The surface that this antibody Fv covered on its target, a DUF4873 domain-containing protein from Actinomycetes, was a patch of strands bordered by loops. The strands mixed aromatic side chains with arginines and acidic residues, while the loops added a histidine-bearing stretch near the N terminus and a neighboring phenylalanine and tryptophan. All structures and binding outcomes here were computed, and none came from an assay.

Target sequence: MNSHSPHDDSDYIGSATVIIASNEVEVQVELRGFFQPIDGRFCWYGRVRQSDILDELLQGRRRSVVVRTRSGEAAGVIGDRDFWGRYRIQGRGRPPYPIPSSLEEVEATPG

Starting design: VH: QITLKESGPTLVKPTQTLTLTCTFSGFSLTTEDWGVSWIRQPPGKALEWLASILETGGKLYNPSLKSRLTVTKDTSKNQVVLTMTNMDPVDTATYYCARLTNYYFDYWGQGTLVTVSS VL: DIQMTQSPSSLSTSVGDRVTITCRASQDLGFAVAWYQQKPGKAPKLLIYDMFILHSGVASRFSGSGSGTDFTFTISSLQPEDVATYFCQQTKPAPLTFGQGTKLEIK

Computed backbone of the complex, before any changes:
């Protein structure tokens, strides 16, 4: 796996399972997140490398998914195949990968 | 530092073929997930995507203009060339080349105004 | 082809004000929208992609939101250097299409 600087600093690069309904697909992902200025919520986004299985399951449609890594799971949306056959994936709230304790403290503050 | 620059004629007569060259630096179209695209902007109007060429050599064209467009690359010179046939006054626009990543354009050239008139 | 319609076509407001520009798509895009800034005589500059993700180096006063067919670009506190024309772009598979632009000026 080779991560390139043009995609900004990623928070997670590696294996993940994308779960669409009852189908589990093993993929390679590059994910990043940040707090959105307009509402203060954490948002995460990235790309899923080309997968013939995803091509078959998605058929050009956007789908709700669960993304699982060794560190956790998060709900998201997958779709919009790019010119390299990668899929856009993103979600809101806690990402499926570990975030720094200070970000967790900030996110939990408004209670 | 990523840069792109368009070069070519600024005045073209109707029916002639336009050839524009994009020369870029700071990245290459050889082994990374990038492309170079051509986008034009008629005076006071919206941007219109024309064509893209990927590091793999894959080419993508706006379907409404596909019969008139050819895009090629020379990776050793860091150049991408756009050819557009049968130019018409309605094709008068500023022509940009831009680096393509995913579906969007993160670095743009300064653009070159191409005027099509008799 | 997916048509993108921006509103307003122009906007004049004061430094420090909140600016809102909208873009409507002719079909459901989910989060497949990008926003660009273009200053007079200059090339467009990418600000936001995937609806709400700030491109590297973009100031935090810029943000995006929306879903489906309605998308909003916001400048939380207008600065003098933000005078420009702003464009949305749908980023679903080709052909890629842009909104007609919103010209932003300071009173």
């Amino acid at each position: 796996m080779n991560s390139h600087s043009p995609h900004d600093d990623s928070d997670y690069i590696g294996s993940a399972t994308v779960i669409i309904a009852s189908n589990e697909v093993e993929v390679q992902v590059e994910l990043r997140g940040f707090f959105q200025p307009i509402d203060g919520r954490f948002c995460w986004y990235g790309r899923v490398r080309q997968s013939d299985i995803l091509d078959e399951l998605l058929q050009g449609r956007r789908r709700s998914v669960v993304v699982r890594t060794r560190s956790g799971e998060a709900a998201g949306v997958i779709g919009d195949r790019d010119f390299w056959g990668r899929y856009r994936i993103q979600g809101r709230g806690r990402p499926p990968y570990p975030i720094p304790s200070s970000l967790e403290e900030v996110e939990a503050t408004p209670g | 530092q990523i840069t792109l620059k368009e070069s070519g004629p600024t005045l073209v007569k109707p029916t002639q073929t336009l050839t524009l060259t994009c020369t870029f630096s700071g990245f290459s179209l050889t082994t990374e997930d990038w492309g170079v695209s051509w986008i034009r902007q008629p005076p006071g109007k919206a941007l219109e995507w024309l064509a893209s060429i990927l590091e793999t050599g894959g080419k993508l064209y706006n379907p409404s203009l596909k019969s008139r467009l050819t895009v090629t690359k020379d990776t050793s010179k860091n150049q991408v060339v756009l050819t557009m046939t049968n130019m018409d006054p309605v094709d008068t626009a500023t022509y940009y080349c831009a680096r393509l990543t995913n579906y969007y354009f993160d670095y743009w050239g300064q653009g070159t105004l191409v005027t099509v008139s008799s | 082809d997916i048509q993108m319609t921006q509103s307003p076509s122009s906007l004049s407001t004061s430094v420090g004000d909140r600016v809102t520009i909208t873009c409507r798509a002719s079909q459901d895009l989910g989060f497949a929208v990008a926003w660009y800034q273009q200053k007079p005589g200059k090339a467009p500059k990418l600000l936001i992609y995937d609806m709400f993700i700030l491109h590297s180096g973009v100031a935090s006063r810029f943000s995006g939101s929306g879903s489906g067919t309605d998308f909003t670009f916001t400048i939380s506190s207008l600065q003098p250097e933000d005078v420009a024309t702003y464009f949305c772009q749908q980023t679903k598979p080709a052909p890629l299409t842009f909104g007609q632009g919103t010209k932003l000026e300071i009173k």

Residues are numbered sequentially along each chain, and the binder's are marked VH or VL. Each variant was made from the best design so far, called the baseline, and compared with it.

## Variant 1

VH Y104P + VL F31Y + VL T91I was predicted to be a worse binder than the baseline, here the starting design. Neither had a reliable placement on the target, so contacts could not explain the result or apportion it among CDR-H3, CDR-L1 and CDR-L3. The mutations were dropped.

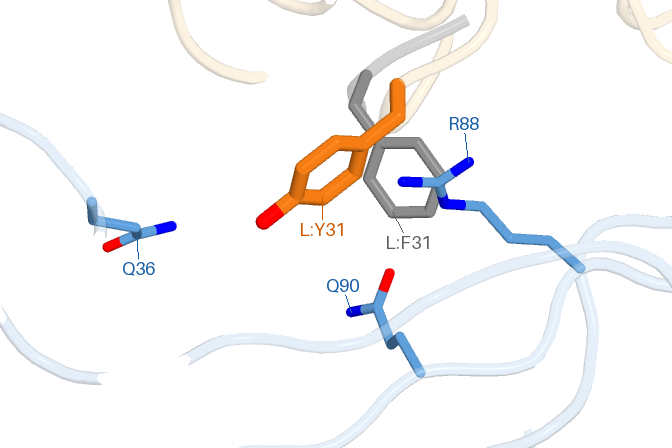
VL F31Y near target Gln36, Arg88 and Gln90, with the old binder laid onto the new pose, the old side chain gray, the new one orange and target residues blue. In every panel, a dashed line is a polar contact in that particular model; the description keeps to bonds found in a majority of the models.

## Variant 2

With VH D33I + VH Y103D + VL F31H, modelled engagement with the target faded, and the starting design stayed. The mutations removed a negative charge from CDR-H1, added one to CDR-H3 and made a CDR-L1 ring more polar. The binding geometry remained uncertain, leaving no contact to blame.

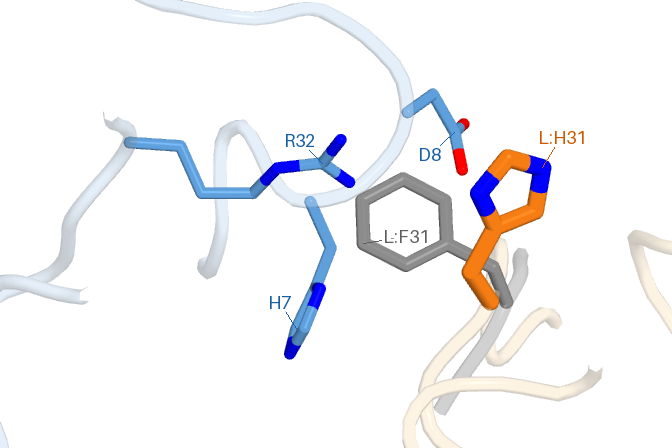
VL F31H near target His7, Asp8 and Arg32, with the old binder laid onto the new pose.

## Variant 3

When it came to VH L54Y, predicted binding got worse. A branched aliphatic side chain in CDR-H2 became a larger aromatic one, but without a dependable pose for either design, the cause was unclear. Leucine was retained.

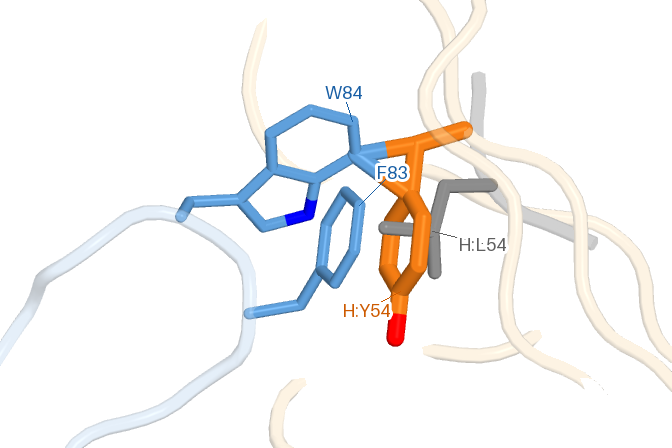
VH L54Y with target Phe83 and Trp84.

## Variant 4

On this prediction, VL I53V made binding about the same, and the baseline was unchanged. The smaller valine in CDR-L2 grazed target Arg32 and Tyr45. The starting pose was too uncertain to say what the isoleucine had touched.

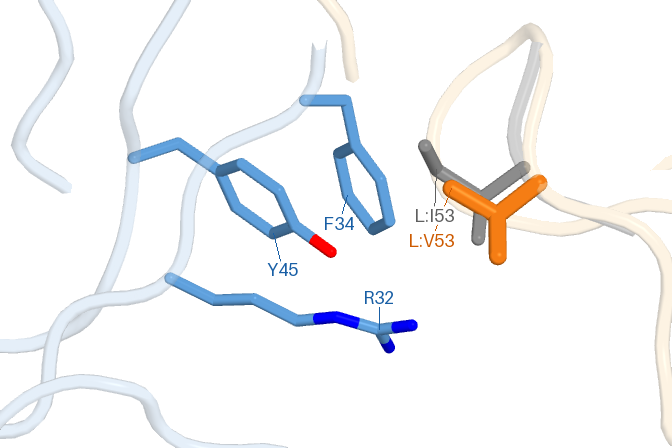
VL I53V near target Arg32, Phe34 and Tyr45, with the old binder laid onto the new pose.

## Variant 5

The computed binding call for VH Y103Q was a large gain. With tyrosine at this CDR-H3 position, the binder had lacked a settled placement. Glutamine lay against target Asp82 and Phe83 and hydrogen-bonded to the backbone of Phe83. Its slim, flexible side chain probably brought an amide to the target's main chain where a rigid ring fitted poorly. This variant became the baseline.

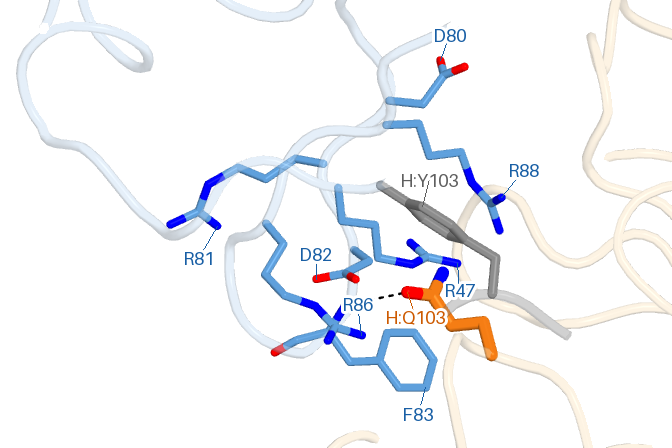
VH Y103Q among target Arg47, Asp82, Phe83 and Arg86.

## Variant 6

The model said that VH E32D + VL F31L + VL F52D weakened the interface. The shorter VH Asp32 lost the glutamate's contact with target Pro6. VL Phe31 had rested against target Cys43, Tyr45 and Gln90, whereas leucine kept only Gln90. VL Phe52 had packed against target Phe34, but aspartate merely brushed Phe34 and Gln36. VL Asp50 also lost its hydrogen bond to target Tyr45.

Removing two rings from an aromatic patch plausibly cost packing, although no mutation was isolated. None was kept.

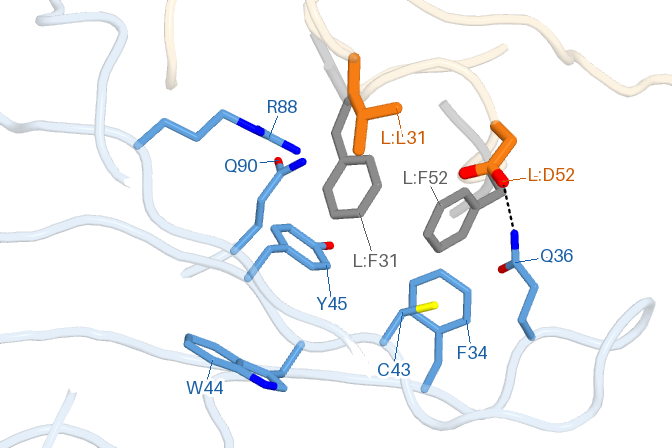
VL F31L + VL F52D with target Phe34, Gln36, Cys43, Tyr45 and Gln90.

## Variant 7

VL F31Y was a better predicted binder than the baseline and replaced it. The tyrosine gave up the phenylalanine's packing against target Cys43 and Gln90, kept Tyr45, and added a hydrogen bond to Arg88. That bond may have outweighed both the lost packing and a new approach of VH Asp33 to the like-charged target Glu30. The same mutation had been part of variant 1, a reminder that a losing combination can contain a change that helps in another setting.

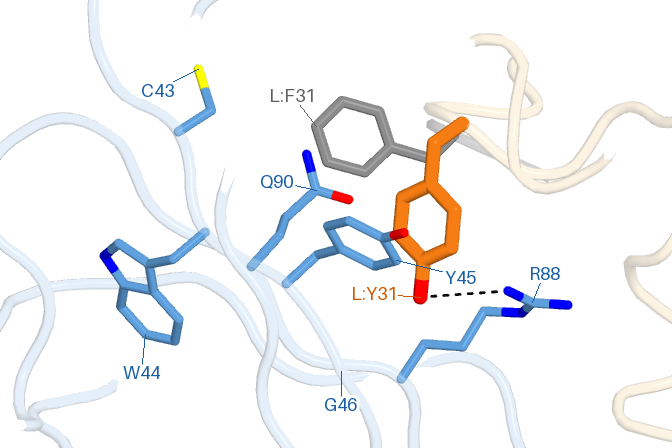
VL F31Y with target Cys43, Tyr45, Arg88 and Gln90.

## Variant 8

With VH S52K, expected engagement faded sharply. The serine in CDR-H2 had sat against target Phe83, and with lysine the binder could no longer be placed with confidence. A long, charged side chain probably found no room beside that ring. Serine stayed.

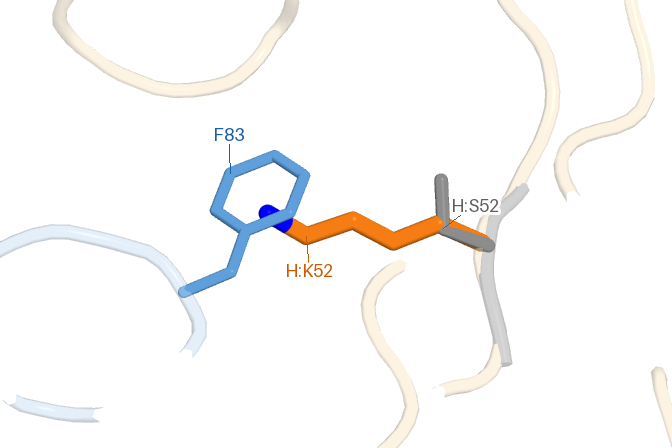
VH S52K beside target Phe83, with the variant laid onto the earlier design's pose.

## Variant 9

As for VL F52H, modelled binding stayed about where it was. Histidine preserved the packing against target Phe34 and added both packing and a hydrogen bond with Tyr45. Elsewhere, VL Tyr31 bonded to the backbone of target Gly46, VL Met51 met target Phe34, and the VL Gly66 backbone bonded to target Gln36, while VH Asp33 lost its hydrogen bond to target His7. The extra contacts brought no clear advantage, and the baseline stood.

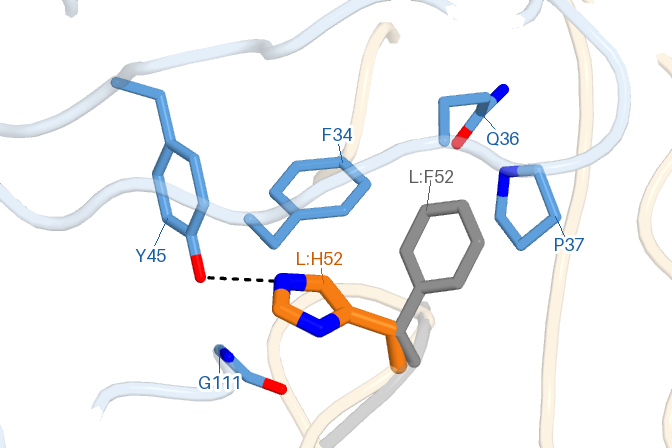
VL F52H with target Phe34, Gln36 and Tyr45.

## Variant 10

By prediction, VH L60R + VL Y49T + VL A94G made binding weaker. VH Arg60 kept the leucine's contact with target Phe83 and added a hydrogen bond to its backbone, but VL Gly94 hardly reached that residue, which the alanine had packed against. In the framework, VL Thr49 lost the tyrosine's hydrogen bond to target Asp9.

Other contacts shifted too: VL Asp50 gained a salt bridge with target Arg88, the VL Thr91 backbone lost its bond to that arginine, and VL Tyr31 left target Tyr45. The losses apparently outweighed the gains, and the set was discarded.

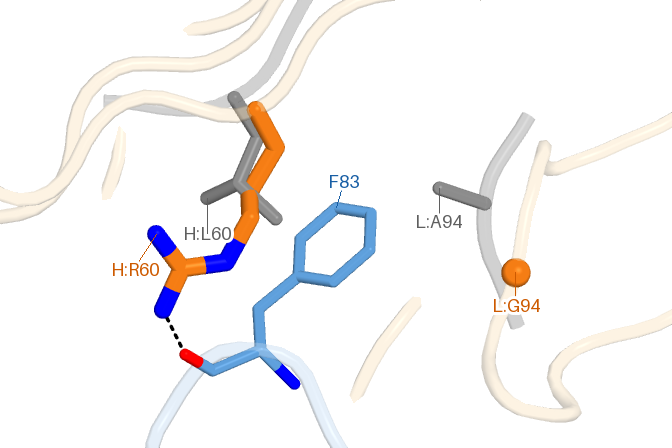
VH L60R + VL A94G around target Phe83.

## Variant 11

The computed call for VL I53V, now on a well-placed baseline, was essentially no change. Valine leaned on target Arg32 as isoleucine had, suggesting that the extra carbon mattered little. VH Asp33 lost its hydrogen bond to target His7 without evident cost. The mutation was not adopted here.

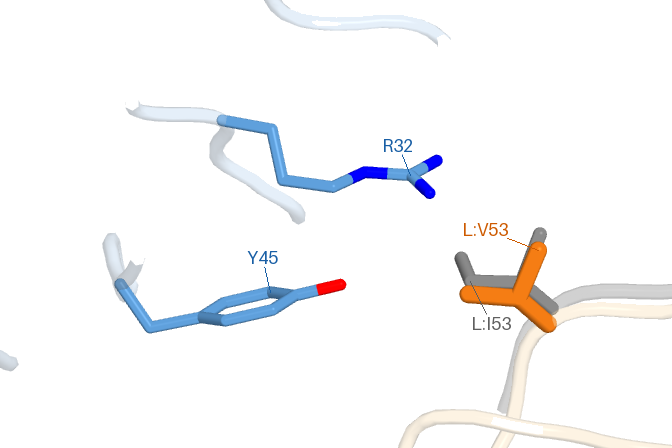
VL I53V with target Arg32 and Tyr45.

## Variant 12

According to the model, VL K92R left the interface about as strong as before. Arginine preserved the lysine's salt bridge with target Asp80, though not its packing, so the positive charge may have been what counted. VH Asp33 moved away from target Glu30, while the VH Asn102 backbone lost a hydrogen bond to target Arg47. The baseline kept its lysine.

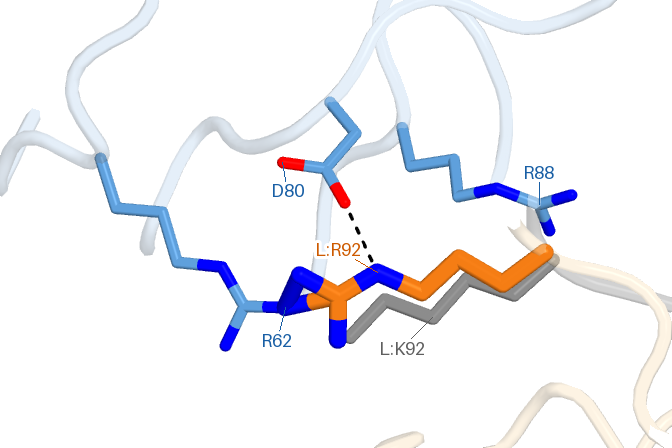
VL K92R with target Arg62, Asp80 and Arg88.

## Variant 13

VH D33N + VH E55R + VL Y31F was predicted to be a far worse binder than the baseline. VH Asp33 had formed salt bridges with target Arg49 and Arg86, bonded to His7 and touched Pro6, whereas neutral asparagine only skimmed Trp84. VH Arg55 lost the glutamate's hydrogen bond to target Trp84. VL Phe31 kept target Tyr45 and traded the Arg88 bond for packing against Phe34 and Gln90.

Removing two acids and adding a base opposite an arginine-rich surface was a likely cause, though the combination could not prove it. All three mutations were dropped.

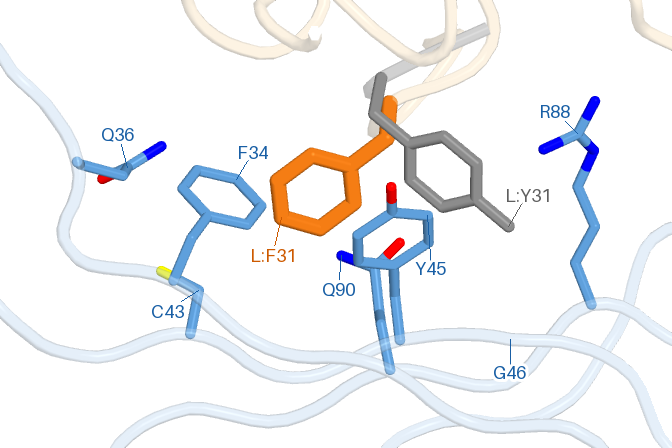
VL Y31F with target Phe34, Tyr45, Arg88 and Gln90.

## Variant 14

With VH E32R + VH W34L + VL F52H, predicted engagement intensified, giving a new baseline. VH Glu32 had only grazed target Pro6 and His7, while arginine lay against Arg49 despite their like charges. VH Leu34 surrendered the tryptophan's packing against target His4, Ser5 and Pro6 for a faint touch on Trp84. VL His52 kept target Phe34 and hydrogen-bonded to Tyr45.

The VL Met51 and VL Gly66 contacts of variant 9 returned, and VH Asp33 gained packing against target Arg86. Because VL F52H alone had been neutral, the gain probably involved the VH mutations, although their own contacts did not readily explain it.

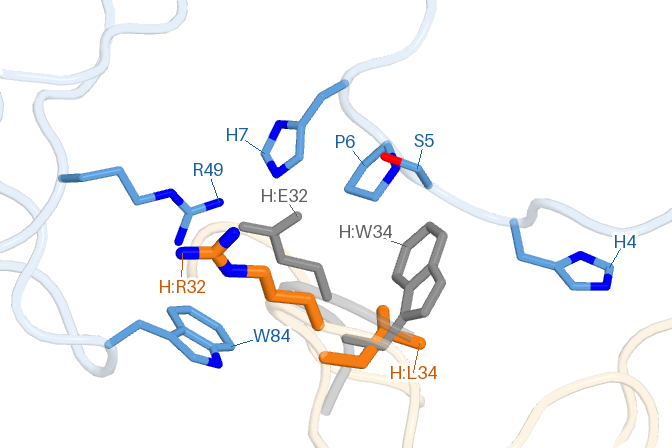
VH E32R + VH W34L with target His4, Pro6, His7, Arg49 and Trp84.

## Variant 15

When it came to VH L34I + VL Y31F + VL I53V, computed binding got better, and all three were carried forward. VH Ile34 remained marginal, brushing target Pro6 as well as Trp84, and VL Val53 kept the contact with target Arg32. VL Phe31 lost the hydrogen bond to target Arg88 but extended its packing from Tyr45 to Phe34, Cys43 and Gln90. VL His52 also settled against target Tyr45.

Closer aromatic packing may have helped. Yet tyrosine had beaten phenylalanine in variant 7, so either that preference depended on neighbors such as VL His52 or the other mutations supplied the gain.

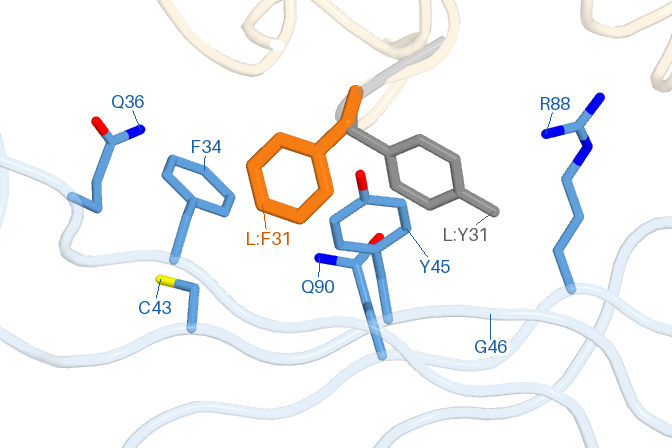
VL Y31F with target Phe34, Cys43, Tyr45, Arg88 and Gln90.

## Variant 16

On this prediction, VL Y49W + VL S56D + VL T91K made binding much weaker, and the baseline held. VL Trp49 exchanged the tyrosine's hydrogen bond to target Asp9 for packing against Pro6, His7 and Asp9. VL position 56 made no lasting contact with either side chain. VL Lys91 lost the threonine's backbone bond to target Arg88 and brought a positive charge close to Arg47.

VH Asn102 also lost its bond and packing with target Arg47, and VH Asp33 its packing with target Arg86. Charge repulsion could have disturbed this network, but the bulkier tryptophan could not be excluded.

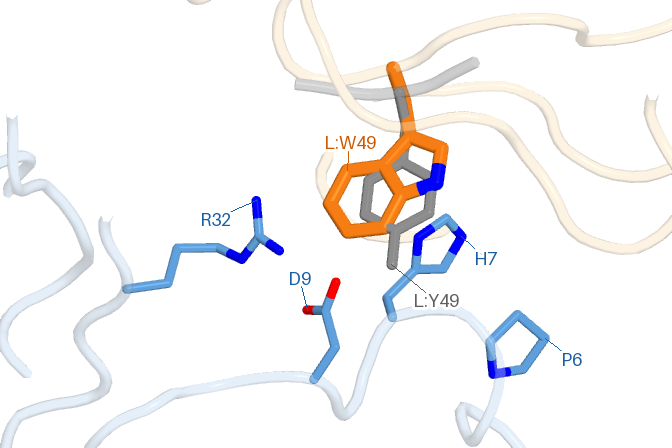
VL Y49W with target Pro6, His7, Asp9 and Arg32.

## What the predictions favored

The best design overall was variant 15, predicted to bind far better than the start and with a confidently modelled interface. It carried VH E32R + VH W34I + VH Y103Q + VL F52H + VL I53V, with VL position 31 back at phenylalanine.

Final design: VH: QITLKESGPTLVKPTQTLTLTCTFSGFSLTTRDIGVSWIRQPPGKALEWLASILETGGKLYNPSLKSRLTVTKDTSKNQVVLTMTNMDPVDTATYYCARLTNQYFDYWGQGTLVTVSS VL: DIQMTQSPSSLSTSVGDRVTITCRASQDLGFAVAWYQQKPGKAPKLLIYDMHVLHSGVASRFSGSGSGTDFTFTISSLQPEDVATYFCQQTKPAPLTFGQGTKLEIK

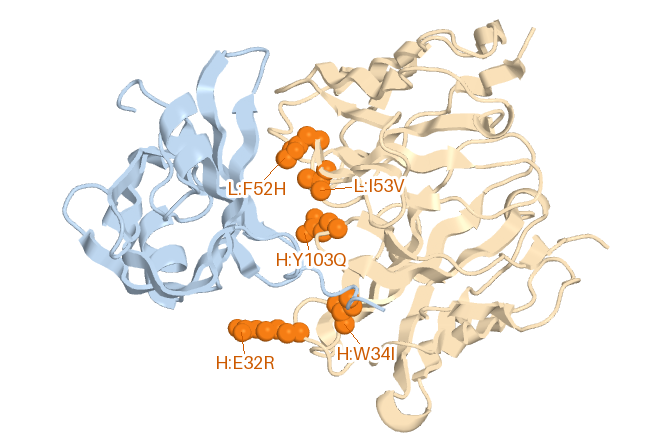
The whole final complex, with the target pale blue, the binder pale orange and side chains that differ from the start as orange spheres.

The predictions favored a close fit around target Phe83 and Trp84. VH Trp49, Leu54, Leu60 and Leu100, with VL Ala94 and Leu96, supplied nonpolar packing, and VH Glu55 bonded to target Trp84. The clearest preferences were glutamine at VH 103, reaching the target backbone, and small serine over lysine at VH 52.

Across target Phe34 and Tyr45, the favored designs had rings: phenylalanine or tyrosine at VL 31, and phenylalanine or histidine at VL 52. Isoleucine and valine served about equally at VL 53. These designs also matched charges, with VH Asp33 facing target Arg49 and Arg86 and a basic residue at VL 92 facing target Asp80, and they kept VL Tyr49 bonded to target Asp9.

The predictions argued against a long, charged side chain at VH 52. Less directly, since these changes came in combinations, they discouraged removing the VL rings, losing the acids at VH 33 and 55, replacing VL Tyr49, and putting a positive charge at VL 91 beside target Arg47.